Researcher: The target is the fungal large ribosomal subunit protein eL22: MAPKNTKAAAALKTVFKVDYSKPVADSIFDAAEFEKYLHDRIKVEGKTGQLADKVTLKRDASKLTITSTIPFSKRQIKYLTKKFIQKSVGSGFMRVVATSKDTYTLTYPNVADEEAEDAEDL

The starting design is a 78-residue minibinder: SKARIARIKRYIAKLERKLREAKENFEYYQRFTKERGSPESLQEHVKEYYEQYIASLERQLARAKEKLAEEERKLAQQ

Predicted starting complex, target first:
Amino acid sequence: MAPKNTKAAAALKTVFKVDYSKPVADSIFDAAEFEKYLHDRIKVEGKTGQLADKVTLKRDASKLTITSTIPFSKRQIKYLTKKFIQKSVGSGFMRVVATSKDTYTLTYPNVADEEAEDAEDL
Amino acid sequence: SKARIARIKRYIAKLERKLREAKENFEYYQRFTKERGSPESLQEHVKEYYEQYIASLERQLARAKEKLAEEERKLAQQ
């Protein structure tokens, strides 16, 4: 038996947030529908709908908090968030911007800043 | 050079596509925000954003077409 300290991955939690406060305040974003969309589409072991104890979604008025005890890609969250926006609002007016290492923020575009999306590739 | 001309032509095509999309999106979001009963401040933001964006794209397109014509003239003189 090899005494190896390999259980650290199972003890780690990853916390990620999607801040939808702006569009919710403007009545164009349904946070409950968004939570359901992510719940149904986040892949665990290559399969959707398998969140159970591995990925937890917590919704409040301003943000959705995603907590994972398994390896989890924040790019998957951005991708799914963009797809939900395309489906519900259309992609031309709302942007998903990485505002920190653990947070994407939904915002409206302005003419001066079309390139904020590139900054999220950390 | 021919490479520069080709790059400008691709840029013009990109701007023309963006302009068509911006006009379509403007119409869509005016309807969308009205149908959702969104705040008037958002409806005004949609209008202000798209009017400015379309005008900016039109200015950029005009400048790119002038630059293309200039580069084509330079090439033809050689």

How does it sit on the target?

Modeller: It has two helices joined by a loop, but no reliable placement on eL22. Every structure and binding outcome discussed here is a computed prediction, not a measurement.

Researcher: Each variant is compared with the parent, the best design so far. What does p.Arg36Tyr do in the binder's first helix?

Modeller: Arg36 has no dependable contacts to go by. The replacement is predicted to be deleterious. The placement stays uncertain, so contacts cannot explain why.

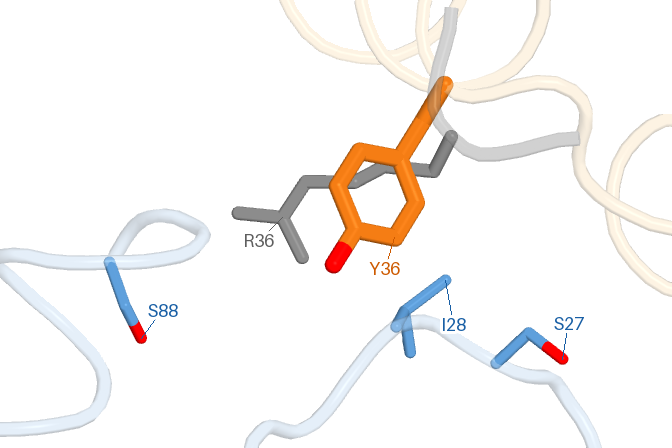
The p.Arg36Tyr site with target Ser27, Ile28 and Ser88, showing the old side chain in gray, the new in orange and target residues in blue. In every panel, a dashed line is a polar contact in that particular model; the discussion ignores those that don't recur across predictions.

Researcher: And p.Phe32Arg, a turn earlier?

Modeller: Phe32's partners are likewise unknown. Trading its ring for a charged side chain is expected to hurt, and the binder remains unsettled.

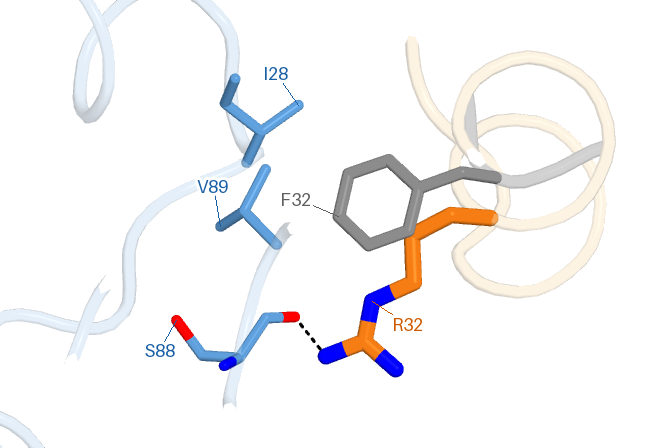
The p.Phe32Arg site with target Ile28, Ser88 and Val89.

Researcher: What about p.Arg36Phe?

Modeller: Again starting from an arginine with no assignable contacts, this is predicted to be deleterious. No clear interface emerges, and neither aromatic ring improves on arginine.

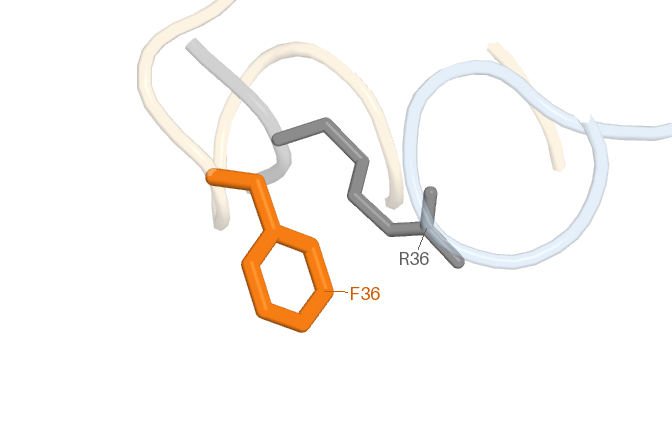
The p.Arg36Phe site, with the old binder overlaid on the new pose and no target residue near enough to draw.

Researcher: What does p.Leu42Pro do in the second helix?

Modeller: Leu42 cannot be placed against the target in this parent. Proline is expected to hurt, and the docking stays unresolved. It may disturb the helix, since it lacks a backbone amide hydrogen.

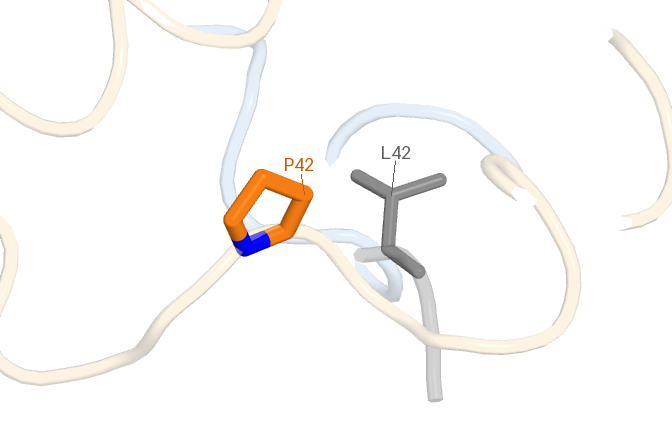
The p.Leu42Pro site, with the old binder overlaid on the new pose and no target residue within drawing range.

Researcher: And p.Ser38Ala, in the connecting loop?

Modeller: Ser38 has no established partners. The replacement is predicted to be strongly beneficial, and this variant becomes the parent. The binder now has a credible placement, although Ala38 only grazes target Asp26 and Ile28. So little contact hardly explains the gain; alanine may favor a loop shape that presents the helices well.

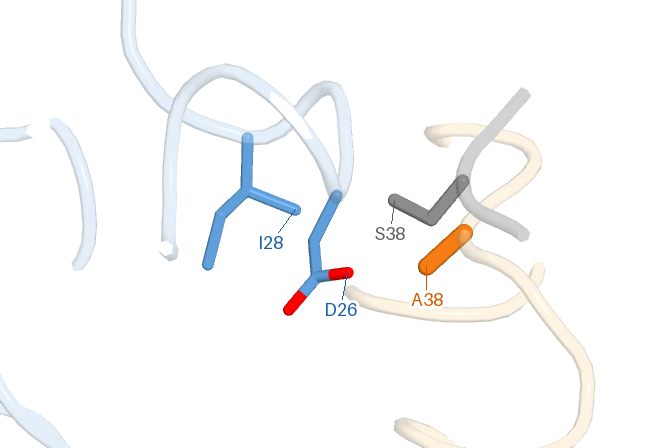
The p.Ser38Ala site with target Asp26 and Ile28.

Researcher: With Ala38 carried forward, what about p.Val46Phe?

Modeller: Val46, in the second helix, rests against target Phe93. Enlarging it is expected to hurt. Phe46 reaches target Phe93, Tyr108 and Pro109, binder Thr33 gains contact with Phe93, and binder His45 trades its packing on Phe93 for a hydrogen bond to the Pro109 backbone. Meanwhile, binder Tyr29 loses both its packing and its backbone hydrogen bond with target Val89. The larger ring probably shifts the interface at a net cost.

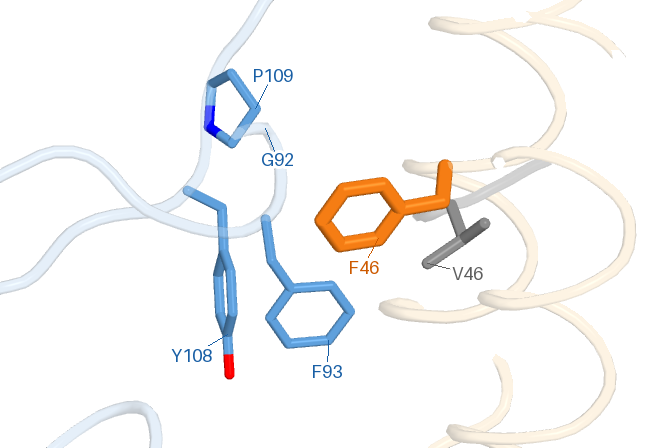
The p.Val46Phe site with target Gly92, Phe93, Tyr108 and Pro109.

Researcher: And p.Tyr50Arg, a turn further along?

Modeller: Tyr50 hydrogen-bonds to the backbone of target Gly92 and lies against Phe93. Arginine is predicted to be strongly deleterious, leaving no trustworthy placement. It can donate hydrogen bonds, but probably cannot reproduce the fit of a rigid ring tipped with a hydroxyl.

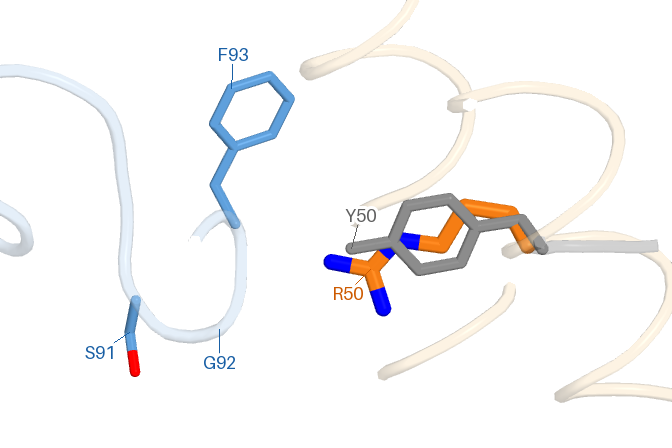
The p.Tyr50Arg site with target Ser91, Gly92 and Phe93.

Researcher: What about p.Tyr11Val together with p.Tyr50Gln?

Modeller: Tyr11, in the first helix, touches target Asp118 and Leu122 and hydrogen-bonds to the Asp118 backbone, while Tyr50 holds target Gly92 and Phe93. The pair is expected to hurt greatly. The docking becomes uncertain, perhaps because two separate patches lose a ring, but neither replacement can be blamed alone.

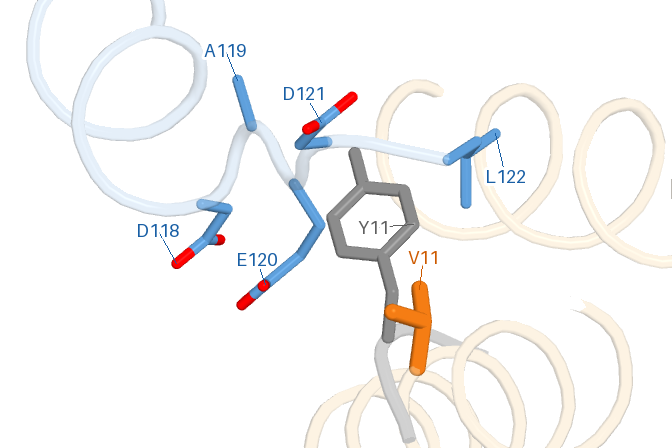
The p.Tyr11Val site with target Asp118, Ala119, Glu120, Asp121 and Leu122.

Researcher: Back in the loop, how does p.Ala38Thr fare?

Modeller: Ala38 just brushes target Asp26 and Ile28. Threonine is predicted to be highly deleterious, and the defined interface disappears. Serine and threonine both carry a hydroxyl, which may suit this spot poorly or favor another loop shape.

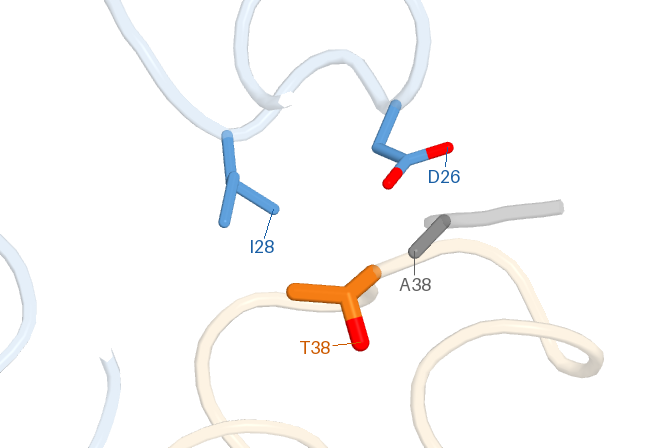
The p.Ala38Thr site with target Asp26 and Ile28.

Researcher: What does p.Phe32Arg do in this parent?

Modeller: Here Phe32 nestles against target Ile28 and Val89. The replacement is expected to hurt badly. No reliable placement remains, plausibly because a charge is a poor partner for those hydrophobic side chains.

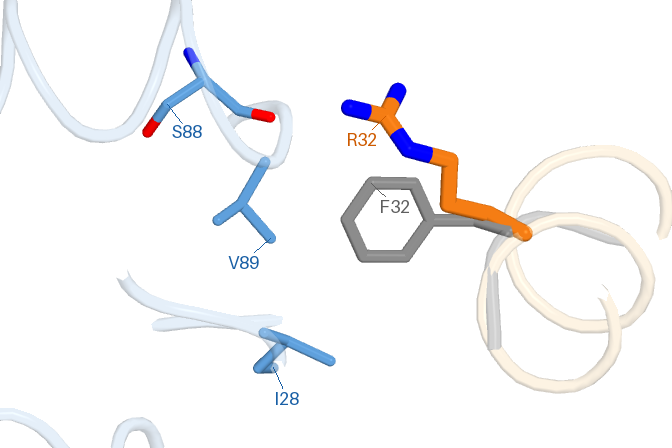
The p.Phe32Arg variant overlaid on the parent's pose, with target Ile28, Ser88 and Val89.

Researcher: And p.Phe32Asp with p.Tyr53Ile?

Modeller: Phe32 covers that same patch, and Tyr53, in the second helix, leans on target Glu114. Together the replacements are predicted to be strongly deleterious, with no dependable contacts. Aspartate beside a hydrophobic patch is a plausible cause, though its effect cannot be separated from losing Tyr53.

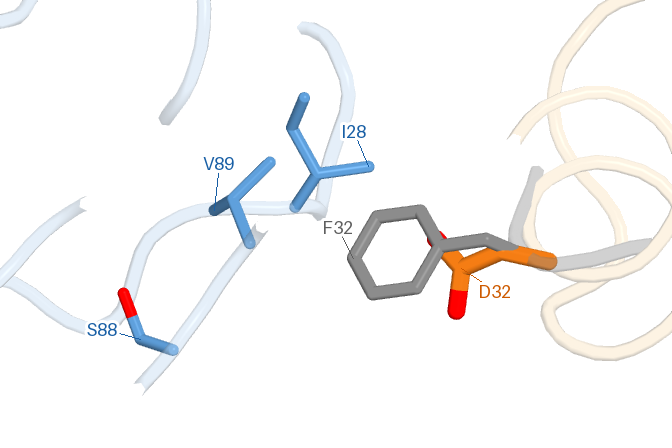
The p.Phe32Asp site, with the variant overlaid on the parent's pose beside target Ile28, Ser88 and Val89.

Researcher: What about p.Tyr28Met with p.Tyr49Trp?

Modeller: Tyr28, in the first helix, hydrogen-bonds to the backbone of target Val89. Tyr49, in the second, lies across target Phe93, Pro109, Asn110 and Val111. This combination is expected to hurt severely, and the binder's position becomes unclear. Methionine lacks the hydroxyl and tryptophan may be too bulky; either or both could matter.

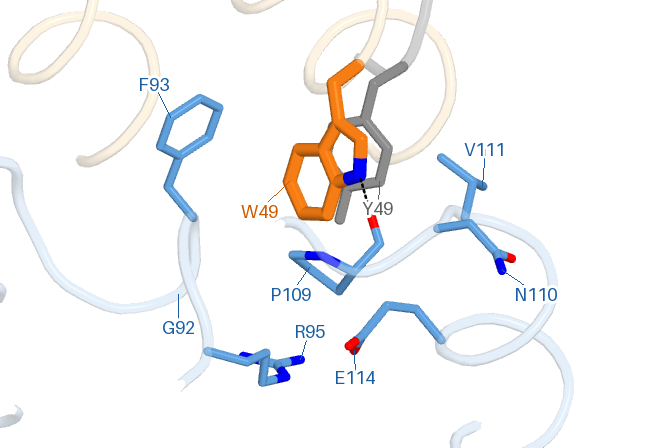
The p.Tyr49Trp site with target residues including Phe93, Pro109, Asn110 and Val111.

Researcher: How does p.Phe32Val fare?

Modeller: It removes the ring lying on target Ile28 and Val89, and is predicted to be strongly deleterious. The placement is again unreliable. Hydrophobicity alone seems insufficient, and valine may be too short or too unfavorable in a helix.

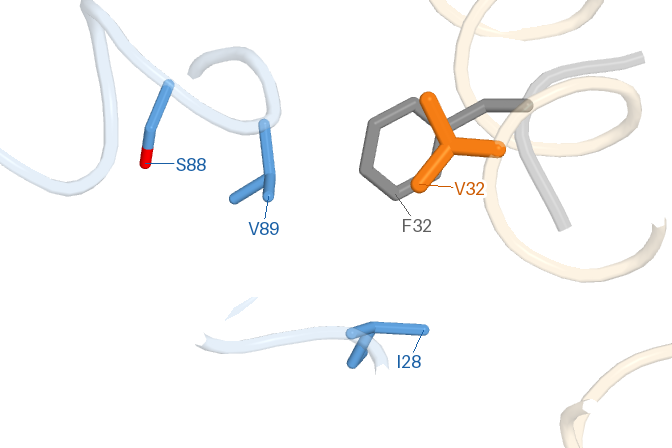
The p.Phe32Val site with target Ile28, Ser88 and Val89.

Researcher: And p.Tyr50Trp?

Modeller: Tyr50 combines packing on target Phe93 with a bond to the Gly92 backbone. Tryptophan is expected to hurt, and its contacts cannot be assigned with confidence. As with arginine, the likely problem is losing tyrosine's particular shape and hydroxyl position.

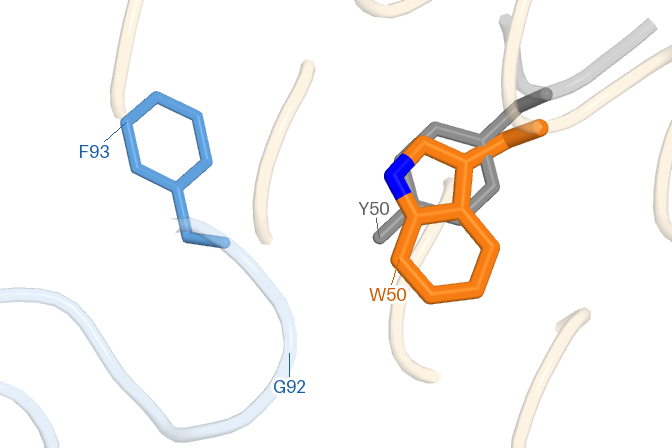
The p.Tyr50Trp site with target Gly92 and Phe93.

Researcher: What about p.Leu42Met?

Modeller: Leu42 sits against target Asp26, Ile28 and Tyr108. Methionine is predicted to be strongly beneficial, making this the new parent. Met42 keeps Asp26 and Tyr108 and reaches Phe93 instead of Ile28. Far away, binder Arg7 hydrogen-bonds to the backbone of target Asp121, while binder Tyr11 gains packing on target Ala119 and a bond to the Glu120 backbone. The flexible side chain may let the whole binder settle better.

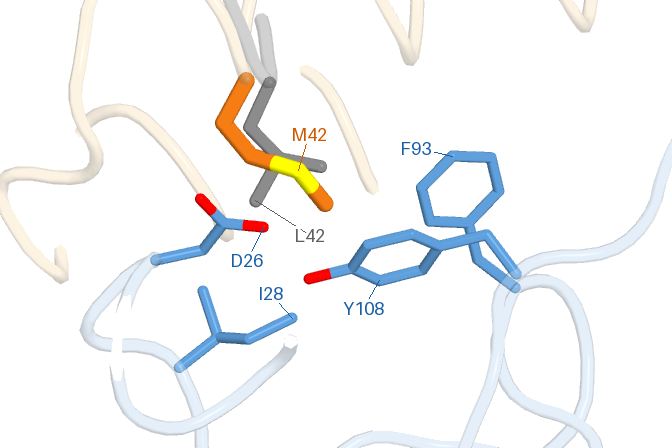
The p.Leu42Met site with target Asp26, Ile28, Phe93 and Tyr108.

Researcher: And p.Met42Leu together with p.His45Gln?

Modeller: Met42 touches target Asp26, Phe93 and Tyr108, and His45, a turn along the helix, touches the latter two. The pair is expected to help and is kept. Leu42 returns to target Asp26, Ile28 and Tyr108, while Gln45 rests on Phe93 alone. Only Gln45 distinguishes this variant from the earlier Ala38 parent, so glutamine is favored over histidine alongside Leu42. It may fit more easily beside Phe93, though the contacts do not settle why.

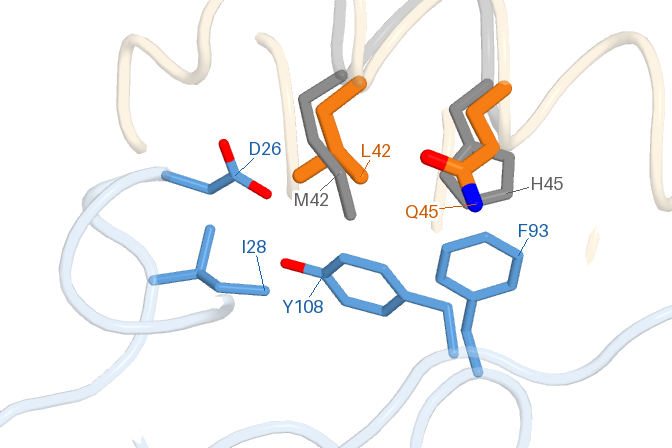
The p.Met42Leu and p.His45Gln sites with target Asp26, Ile28, Phe93 and Tyr108.

Researcher: Which design is best overall?

Modeller: The one carrying p.Ser38Ala and p.His45Gln, which together are predicted to be strongly beneficial relative to the start and give a confidently modelled interface: SKARIARIKRYIAKLERKLREAKENFEYYQRFTKERGAPESLQEQVKEYYEQYIASLERQLARAKEKLAEEERKLAQQ

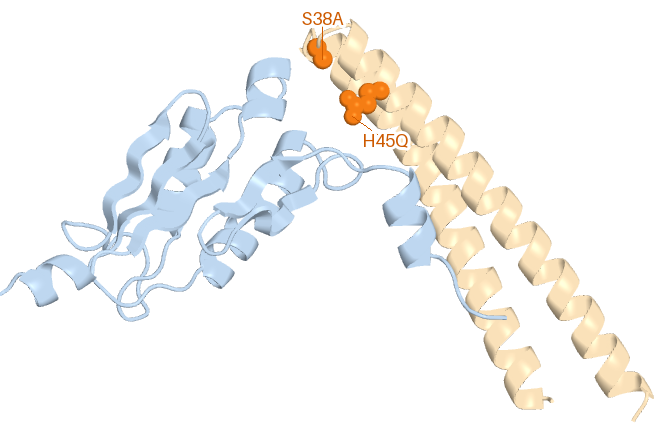
The whole complex, with the target pale blue, the binder pale orange and the changed side chains, Ala38 and Gln45, as orange spheres.

Researcher: What does this target want from a binder?

Modeller: The predictions favor aromatic side chains around the target stretch from Val89 to Phe93. Binder Tyr28, Tyr29 and Tyr50 hydrogen-bond to its backbone, Phe32 covers target Ile28 and Val89, and Tyr49 spans target Phe93 and Pro109 to Val111. Binder Arg36 bonds to the backbone of target Ser88. Along the target's acidic tail, binder Tyr11 and Tyr53 supply packing and hydrogen bonds, while Lys14 and Lys18 form salt bridges with target Glu120 and Asp118, respectively, although no variant tests those lysines.

In the binder, the predictions also favor alanine at 38, valine at 46, and leucine at 42 with glutamine at 45; methionine is preferred at 42 when 45 is histidine. They disfavor a hydroxyl at 38, proline at 42, phenylalanine at 46, charged or small residues at 32 and replacing Tyr50, as well as aromatic rings at 36, at least in the starting design.